User: A glutamine in a loop of the TubC N-terminal docking domain-containing protein from Burkholderiales sits ringed by side chains of a designed nanobody. How is that interface arranged?

Target: MEKLNLLRALADAGCQLAVQVPVLTGSHTVIATPEQALRLLQDKQEAYGELMGLNRTDYIEWLTSQGSVYCSATTQKGYRCRNTIVSATFLEPSAWKTTCETGGYCAMHAG

Starting nanobody: QWQLVESGGGLVQAGGSLRLSCTASGRTSDSHMSGWYRQTAGNEREWVAFIINGYYTIYADSVKGRFTISRDNAKNTVYLQMNSLKPEDTAVYYCARHFIDLSRKEVYRYWGQGTPVTVSS

Predicted starting complex, target first:
Amino acid sequence: MEKLNLLRALADAGCQLAVQVPVLTGSHTVIATPEQALRLLQDKQEAYGELMGLNRTDYIEWLTSQGSVYCSATTQKGYRCRNTIVSATFLEPSAWKTTCETGGYCAMHAG
Amino acid sequence: QWQLVESGGGLVQAGGSLRLSCTASGRTSDSHMSGWYRQTAGNEREWVAFIINGYYTIYADSVKGRFTISRDNAKNTVYLQMNSLKPEDTAVYYCARHFIDLSRKEVYRYWGQGTPVTVSS
């Protein structure tokens, strides 16, 4: 790809490809590889996710839930409980992902 | 006391447009996240569009290019302009605003009552 070769040449010449990634309370500056910078031009949310260690869907959910993980219980109406797992708010991306994979319950459903 | 007042819904034919409004009353308006979810019968609420940290707009793939979120800080109002509406957009639309209390590490979430939108084919 012509664009990727240009980005690689800039990086080889000593340019740092700095990207401001939206996070919970502002932005976080991350140095992207040429490949990551190209993905930013193609799909901004996917590239932001990759730079934060999340896939596209998880980055969007992490950001829109503001680092919260919801209770694993199902309500009597068949919807997922919208209370957060105890102490699972405002989590950093890796802790958020781990908690999502583990699951858990809010105070109301923890028994 | 936070109250979110929603307006602008209704019945529209496919291909048409609607503009939803969400005005916060009673307090200073600087939320960390403002936007809309929608809910169809028998399904969970799904996110539609948000303004995050006052500048970063994000859209669900199903509405990207057709919907535009904006805000008017003087009126403490967030708008969702919905163009090229499809029957699949039929839902109850809920305005949402989130505030972060950094000292307590808590997220406070406020919801509107819901605004029905029906798109006929």

Reply: The structures and binding changes here are all computed rather than measured. Numbering is sequential along each chain, not an antibody scheme. The glutamine is target Q66, touched by binder M33 in CDR1 and by H98, I100 and V107 in CDR3. CDR2 lies against target P22, Y48 and L63, while the framework reaches target I60 and Y79. This design is the reference until a variant improves on it.

User: What does H32Y/K105G/V107L do? Binder H32 grazes target Q66, V107 rests against it, and the K105 backbone hydrogen-bonds to target T89.

Reply: Predicted binding is much weaker. No reliable pose emerges, so contacts cannot show which mutation is responsible.

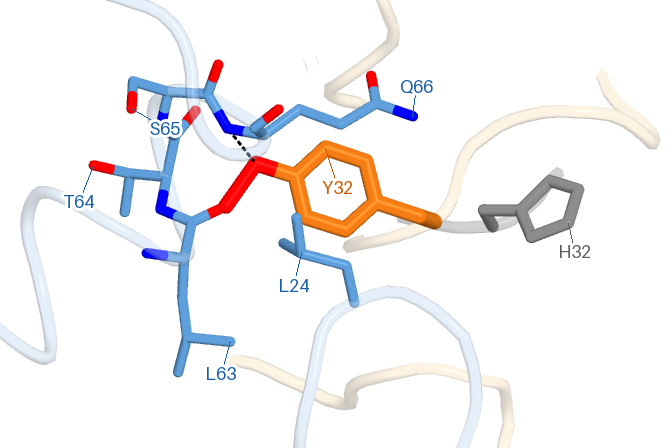
H32Y beside target L24, L63 and Q66, with the old side chain gray, the new one orange and target residues blue. Dashes in these pictures mark polar contacts in a single prediction; some don't hold up in repeat predictions, and the text doesn't count them.

User: And H32Y/N53L? Besides H32 near target Q66, this changes binder N53, which hydrogen-bonds to the target backbone at V23 and G26.

Reply: The modelled interaction gets weaker, and the binder's placement is uncertain. Leucine cannot make asparagine's side-chain hydrogen bonds, which may contribute.

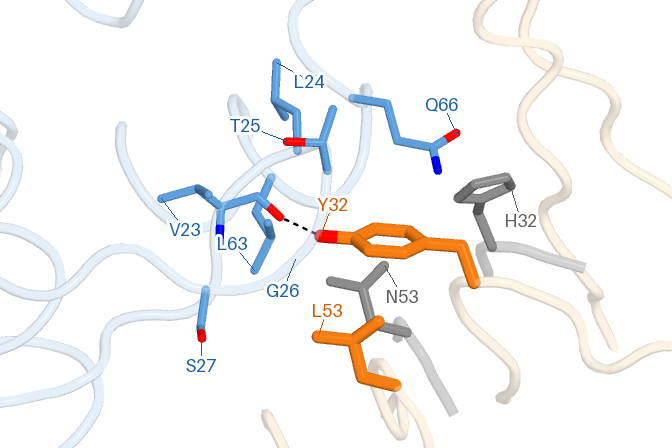
H32Y and N53L near target V23, T25, G26 and Q66.

User: What about N53Y/Y55W? Next to N53 and its backbone bonds, binder Y55 only brushes target P22, G26 and S27.

Reply: Predicted binding is essentially unchanged, so the reference stays. Y53 bonds to the target backbone at L24 and T25, and W55 leans on target P22. One set of hydrogen bonds seems to substitute for another.

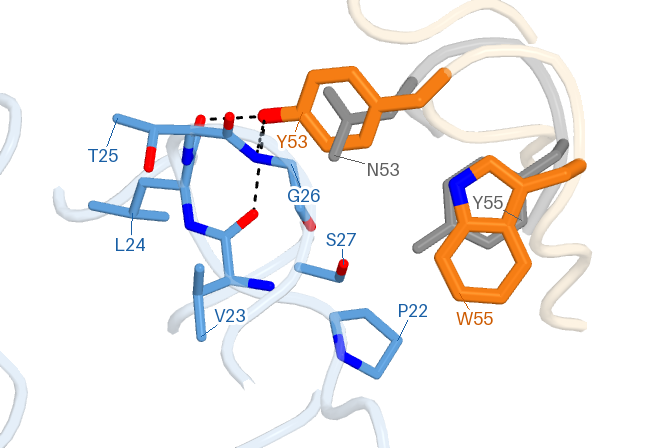
N53Y and Y55W along target P22 through S27.

User: How does Y56F/H98Y/L102K fare? Binder Y56 lies against target P22, Y48 and L63, H98 against Q66, and L102 against F90.

Reply: It is computed to be unfavorable. The pose shifts: F56 adds target Q45 and Y59, and Y98 stays on Q66, but K102 finds no stable partner. Losing leucine's hydrophobic contact with F90 may matter, although the shift also disturbs binder N53 and I100.

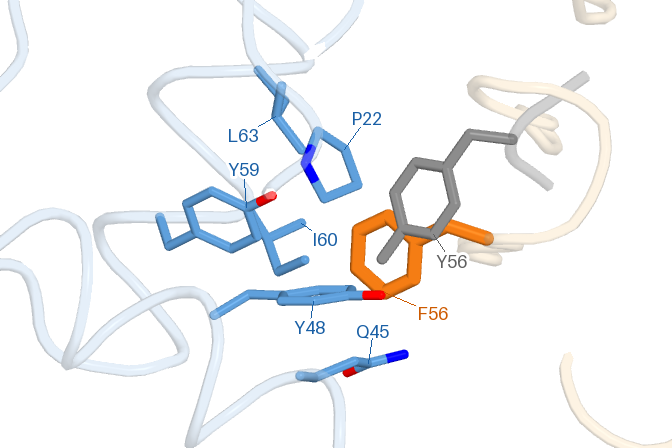
Y56F among target P22, Q45, Y48, Y59 and L63.

User: What happens with H32Y/K105R, at the binder residues that graze target Q66 and bond to target T89?

Reply: There is a predicted loss. Without a dependable pose, its cause is unclear.

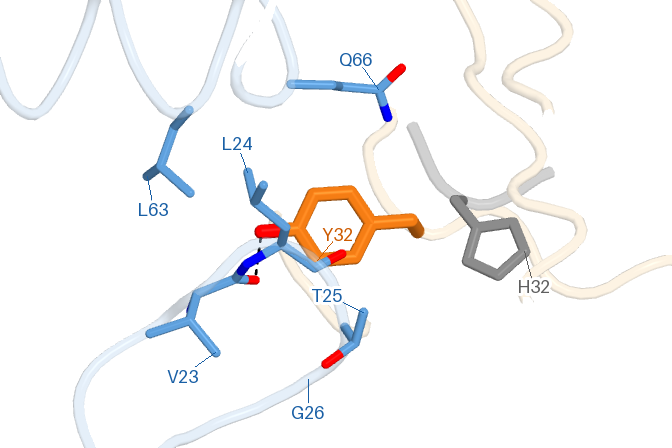
H32Y near target L24, T25 and Q66.

User: And Y56V/V107H/R109Q? Binder Y56 covers target P22, Y48 and L63, V107 touches Q66, and R109 hydrogen-bonds to target S68 and the S65 backbone.

Reply: Predicted binding is weaker. In a shifted pose, V56 no longer reaches L63, H107 remains on Q66, and Q109 merely skims target T64. Reduced packing and lost hydrogen bonds could both contribute.

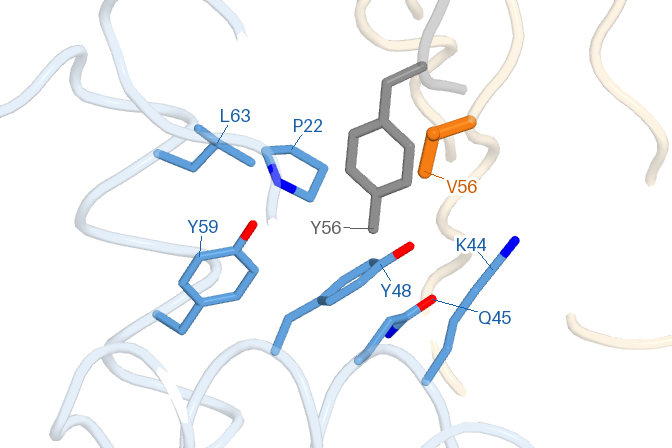
Y56V facing target P22, Y48 and L63.

User: What about M33S/H98F? Both binder residues touch target Q66, and M33 also meets target T64.

Reply: The modelled interaction gets stronger, and this variant becomes the reference. S33 hydrogen-bonds to Q66 while F98 lies against it. A small hydroxyl and a flat ring plausibly suit glutamine's polar, planar amide, though neither mutation is isolated. Binder H32 and E44 also gain bonds to the target backbone at L24 and R80, while K105 and R109 lose theirs to T89 and S65.

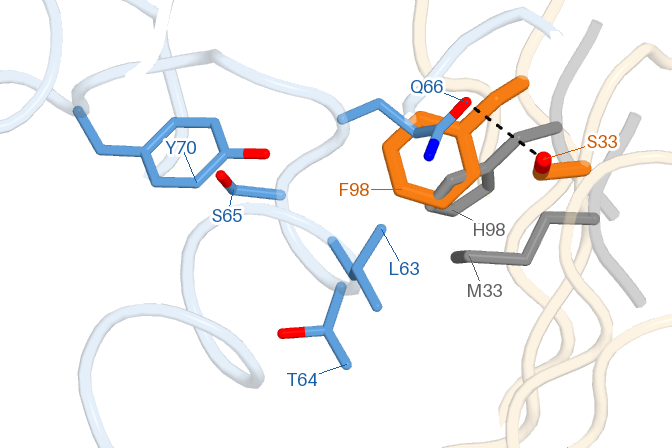
M33S and H98F around target T64, S65 and Q66.

User: From there, what does H32Y/I52A/R109Q do? Binder H32 bonds to target L24, I52 touches L63, and R109 now bonds to target Y70 and the R82 backbone.

Reply: It brings a large predicted loss. The binder has no trustworthy placement, leaving the three effects unresolved.

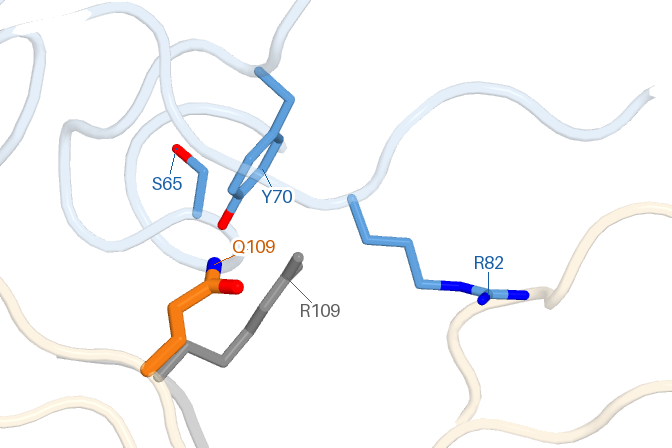
R109Q laid onto the reference pose beside target S65, Y70 and R82.

User: And F98Y/L102S/R109Q? Those binder residues contact target Q66, F90, and Y70 with R82, respectively.

Reply: The modelled interaction weakens. Y98 adds a bond to the target T64 backbone and Q109 keeps one to Y70, but the R82 bond goes and S102 leaves F90. The added hydrogen bond apparently does not offset the other changes.

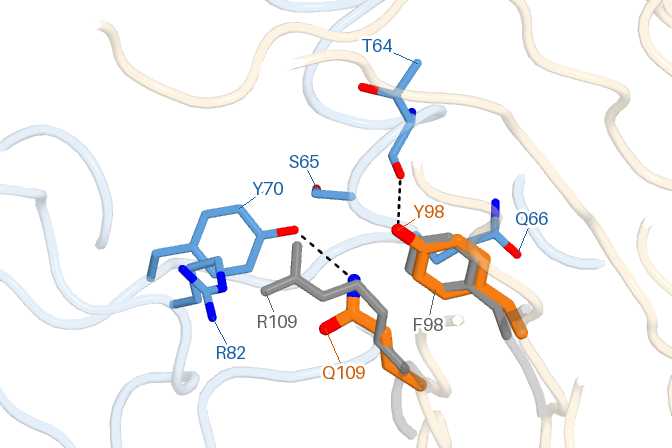
F98Y and R109Q near target T64, Q66, Y70 and R82.

User: How about F50T/F98Q/R109F? Binder F50 rests on target T64, F98 on Q66, and R109 bonds to Y70 and R82.

Reply: This is computed to be strongly unfavorable, with no convincing pose. Removing two interface rings along with a polar side chain may cost both packing and hydrogen bonding.

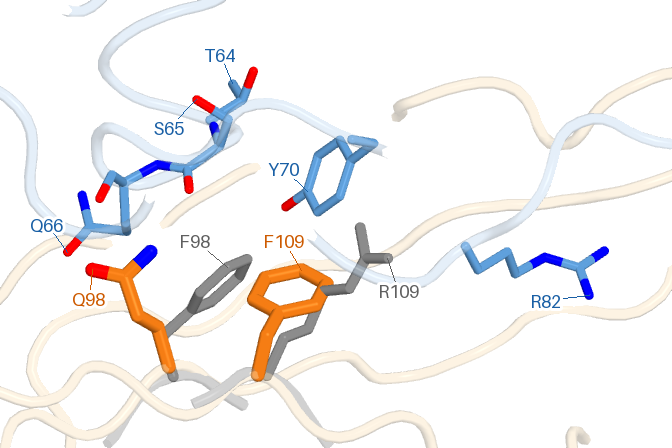
F98Q and R109F laid onto the reference pose near target Q66, Y70 and R82.

User: What does H32Y/V107P do? Binder H32 bonds to target L24, while V107 touches target Q66 and F90 and bonds through its backbone to T89.

Reply: Predicted binding is far weaker. Y32 has no lasting contact, and P107 touches T89 and F90 but loses Q66 and the hydrogen bond. Proline lacks a backbone NH and restricts loop shape, so it is a plausible contributor.

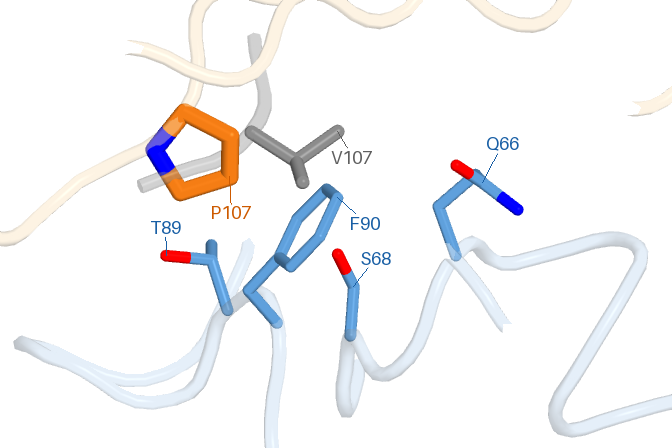
V107P beside target Q66, T89 and F90.

User: And K105L/V107Y? Binder K105 lies on target F90, with V107 between Q66, T89 and F90.

Reply: The predicted loss is large. L105 disengages, and Y107 keeps those neighbors but not the backbone bond. Binder L102 also leaves F90, suggesting that the bulky tyrosine may displace the loop.

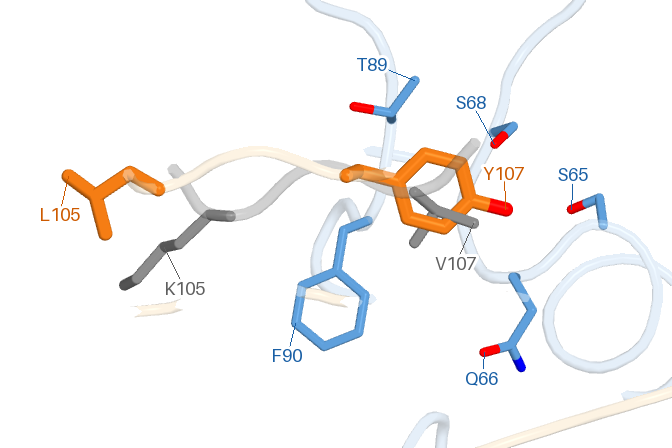
K105L and V107Y near target Q66, T89 and F90.

User: What about F50Q/I100F/R109D? Binder F50 touches target T64, I100 touches F90, and R109 bonds to Y70 and R82.

Reply: The modelled interaction gets much weaker. Size, polarity and charge change together, and there is no reliable pose to separate their effects.

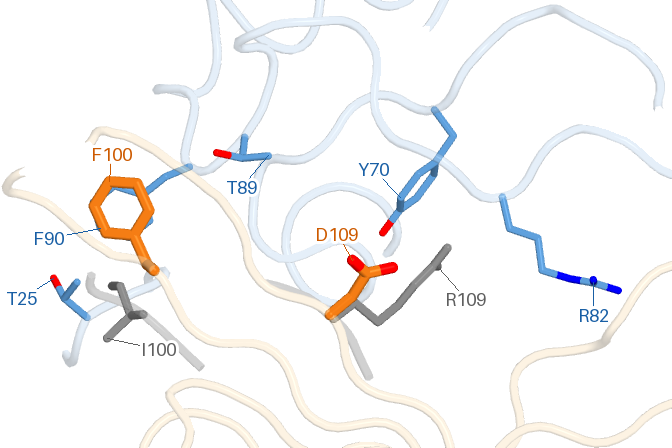
I100F and R109D laid onto the reference pose near target Y70, R82 and F90.

User: How does Y56H/K105H/V107Y fare? Binder Y56 covers target P22, Y48 and L63, K105 meets F90, and V107 meets Q66, T89 and F90.

Reply: It is computed to be very unfavorable. H56 touches only target P22 and S27, H105 loses contact, and Y107 retains just F90. Thinner packing in both CDR2 and CDR3 is the likely cost.

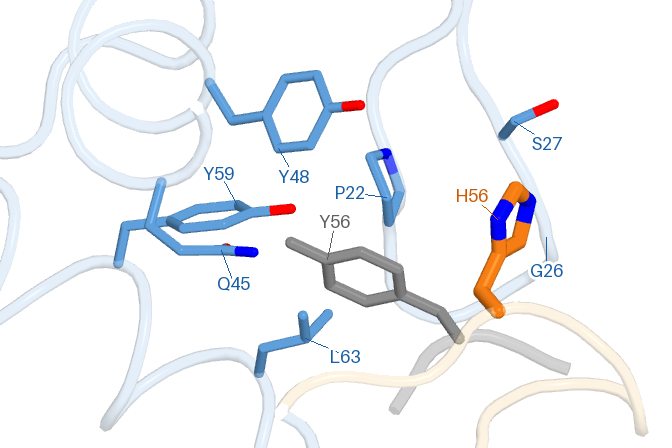
Y56H among target P22, S27, Y48 and L63.

User: And I52A/E106K/R109Q? Binder I52 touches target L63, E106 skims T89 and F90, and R109 bonds to Y70 and R82.

Reply: This gives a predicted gain and becomes the reference, keeping M33S/H98F. A52 leaves L63, which binder F50 now reaches, and K106 stays peripheral. Q109 bonds to target S68 and Y70. A neutral amide may suit that polar spot near positively charged R82, but R109Q also appears in losing variants, once with I52A, so any benefit seems to depend on context.

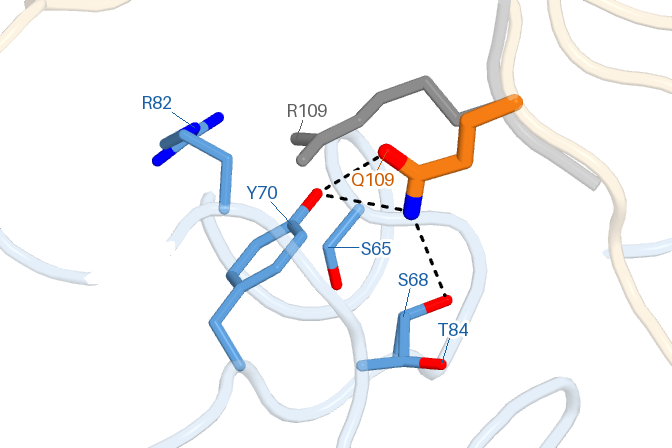
R109Q beside target S68, Y70 and R82.

User: What does L102R/K105R/K106E do? Binder L102 and K105 rest on target F90, while K106 hardly reaches T89 and F90.

Reply: Predicted binding holds about level, and the reference stays. R102 moves to target T25, R105 keeps F90, and E106 remains marginal. These positions seem tolerant here, and the reversal at 106 argues against lysine alone driving the preceding gain.

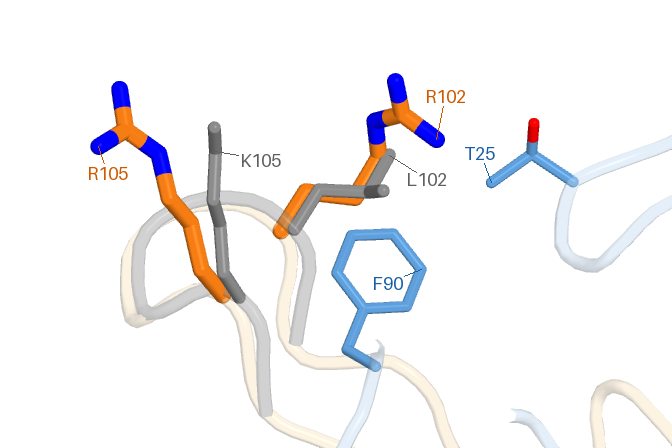
L102R and K105R with target T25 and F90.

User: What about D30S/H32Y/K105R? Binder D30 has no stable partner, H32 bonds to the target L24 backbone, and K105 touches F90.

Reply: The computed effect is neutral, so nothing carries forward. S30 and Y32 make no lasting contact, and R105 stays on F90. The L24 bond appears dispensable here. H32Y/K105R is unfavorable in the starting design, so the surrounding sequence seems to matter.

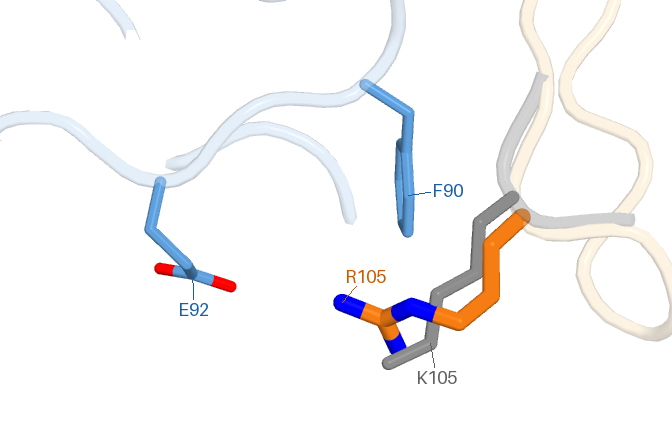
K105R near target F90 and E92.

User: And D30S/G54D? Neither binder residue consistently touches the target.

Reply: The modelled interaction is about the same. Neither replacement engages the target, which probably explains the lack of effect.

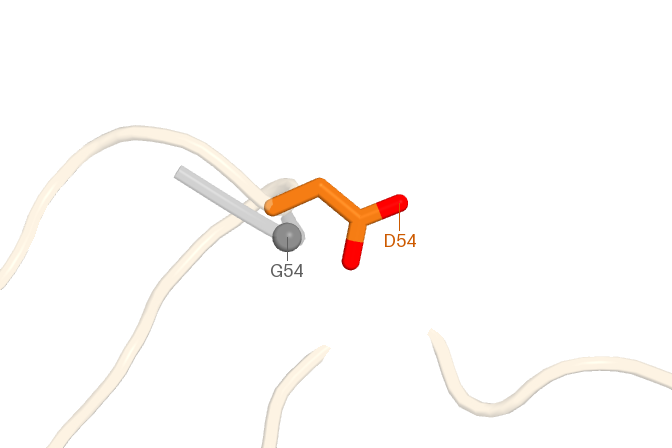
G54D, with no target residue close enough to be drawn.

User: Which design is best overall, and what does this target want?

Reply: The best carries M33S/I52A/H98F/E106K/R109Q. Its predicted binding is much stronger than the starting design's, with moderate confidence in the interface.

Its sequence: QWQLVESGGGLVQAGGSLRLSCTASGRTSDSHSSGWYRQTAGNEREWVAFIANGYYTIYADSVKGRFTISRDNAKNTVYLQMNSLKPEDTAVYYCARFFIDLSRKKVYQYWGQGTPVTVSS

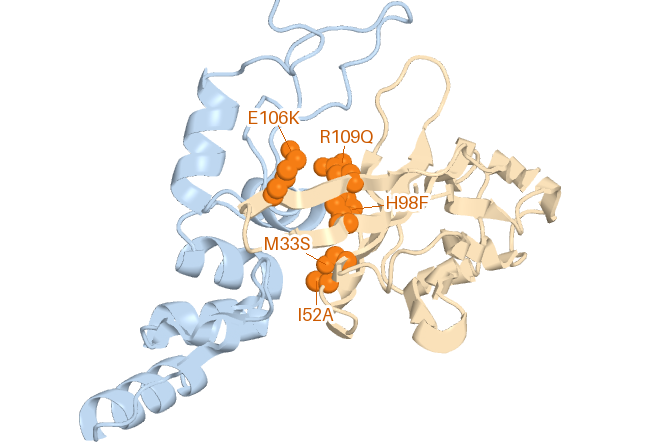
The whole complex, with the target pale blue, the binder pale orange and side chains that differ from the start as orange spheres.

The predictions favor surrounding target Q66 with a small hydrogen-bonding residue at binder position 33, phenylalanine at 98, and a compact valine at 107 whose backbone can bond to target T89. They also favor aromatic packing from CDR2, with F50 on target L63, T64 and Q66, and Y56 on target P22, Y48 and L63. Binder position 109 suits a polar side chain reaching target S68 and Y70, while I100 helps cover target F90. The framework supplies further contacts that no variant probes, including binder W47 on target I60 and a salt bridge from binder D61 to target R56.

Binder positions 30, 54 and 106 appear permissive, and 102 and 105 accept arginine in the best design. The changes to avoid are replacing V107 or Y56, putting a polar residue at 50, and placing phenylalanine or aspartate at 109. Each accompanies predicted losses, though always alongside other mutations, so their individual costs remain uncertain.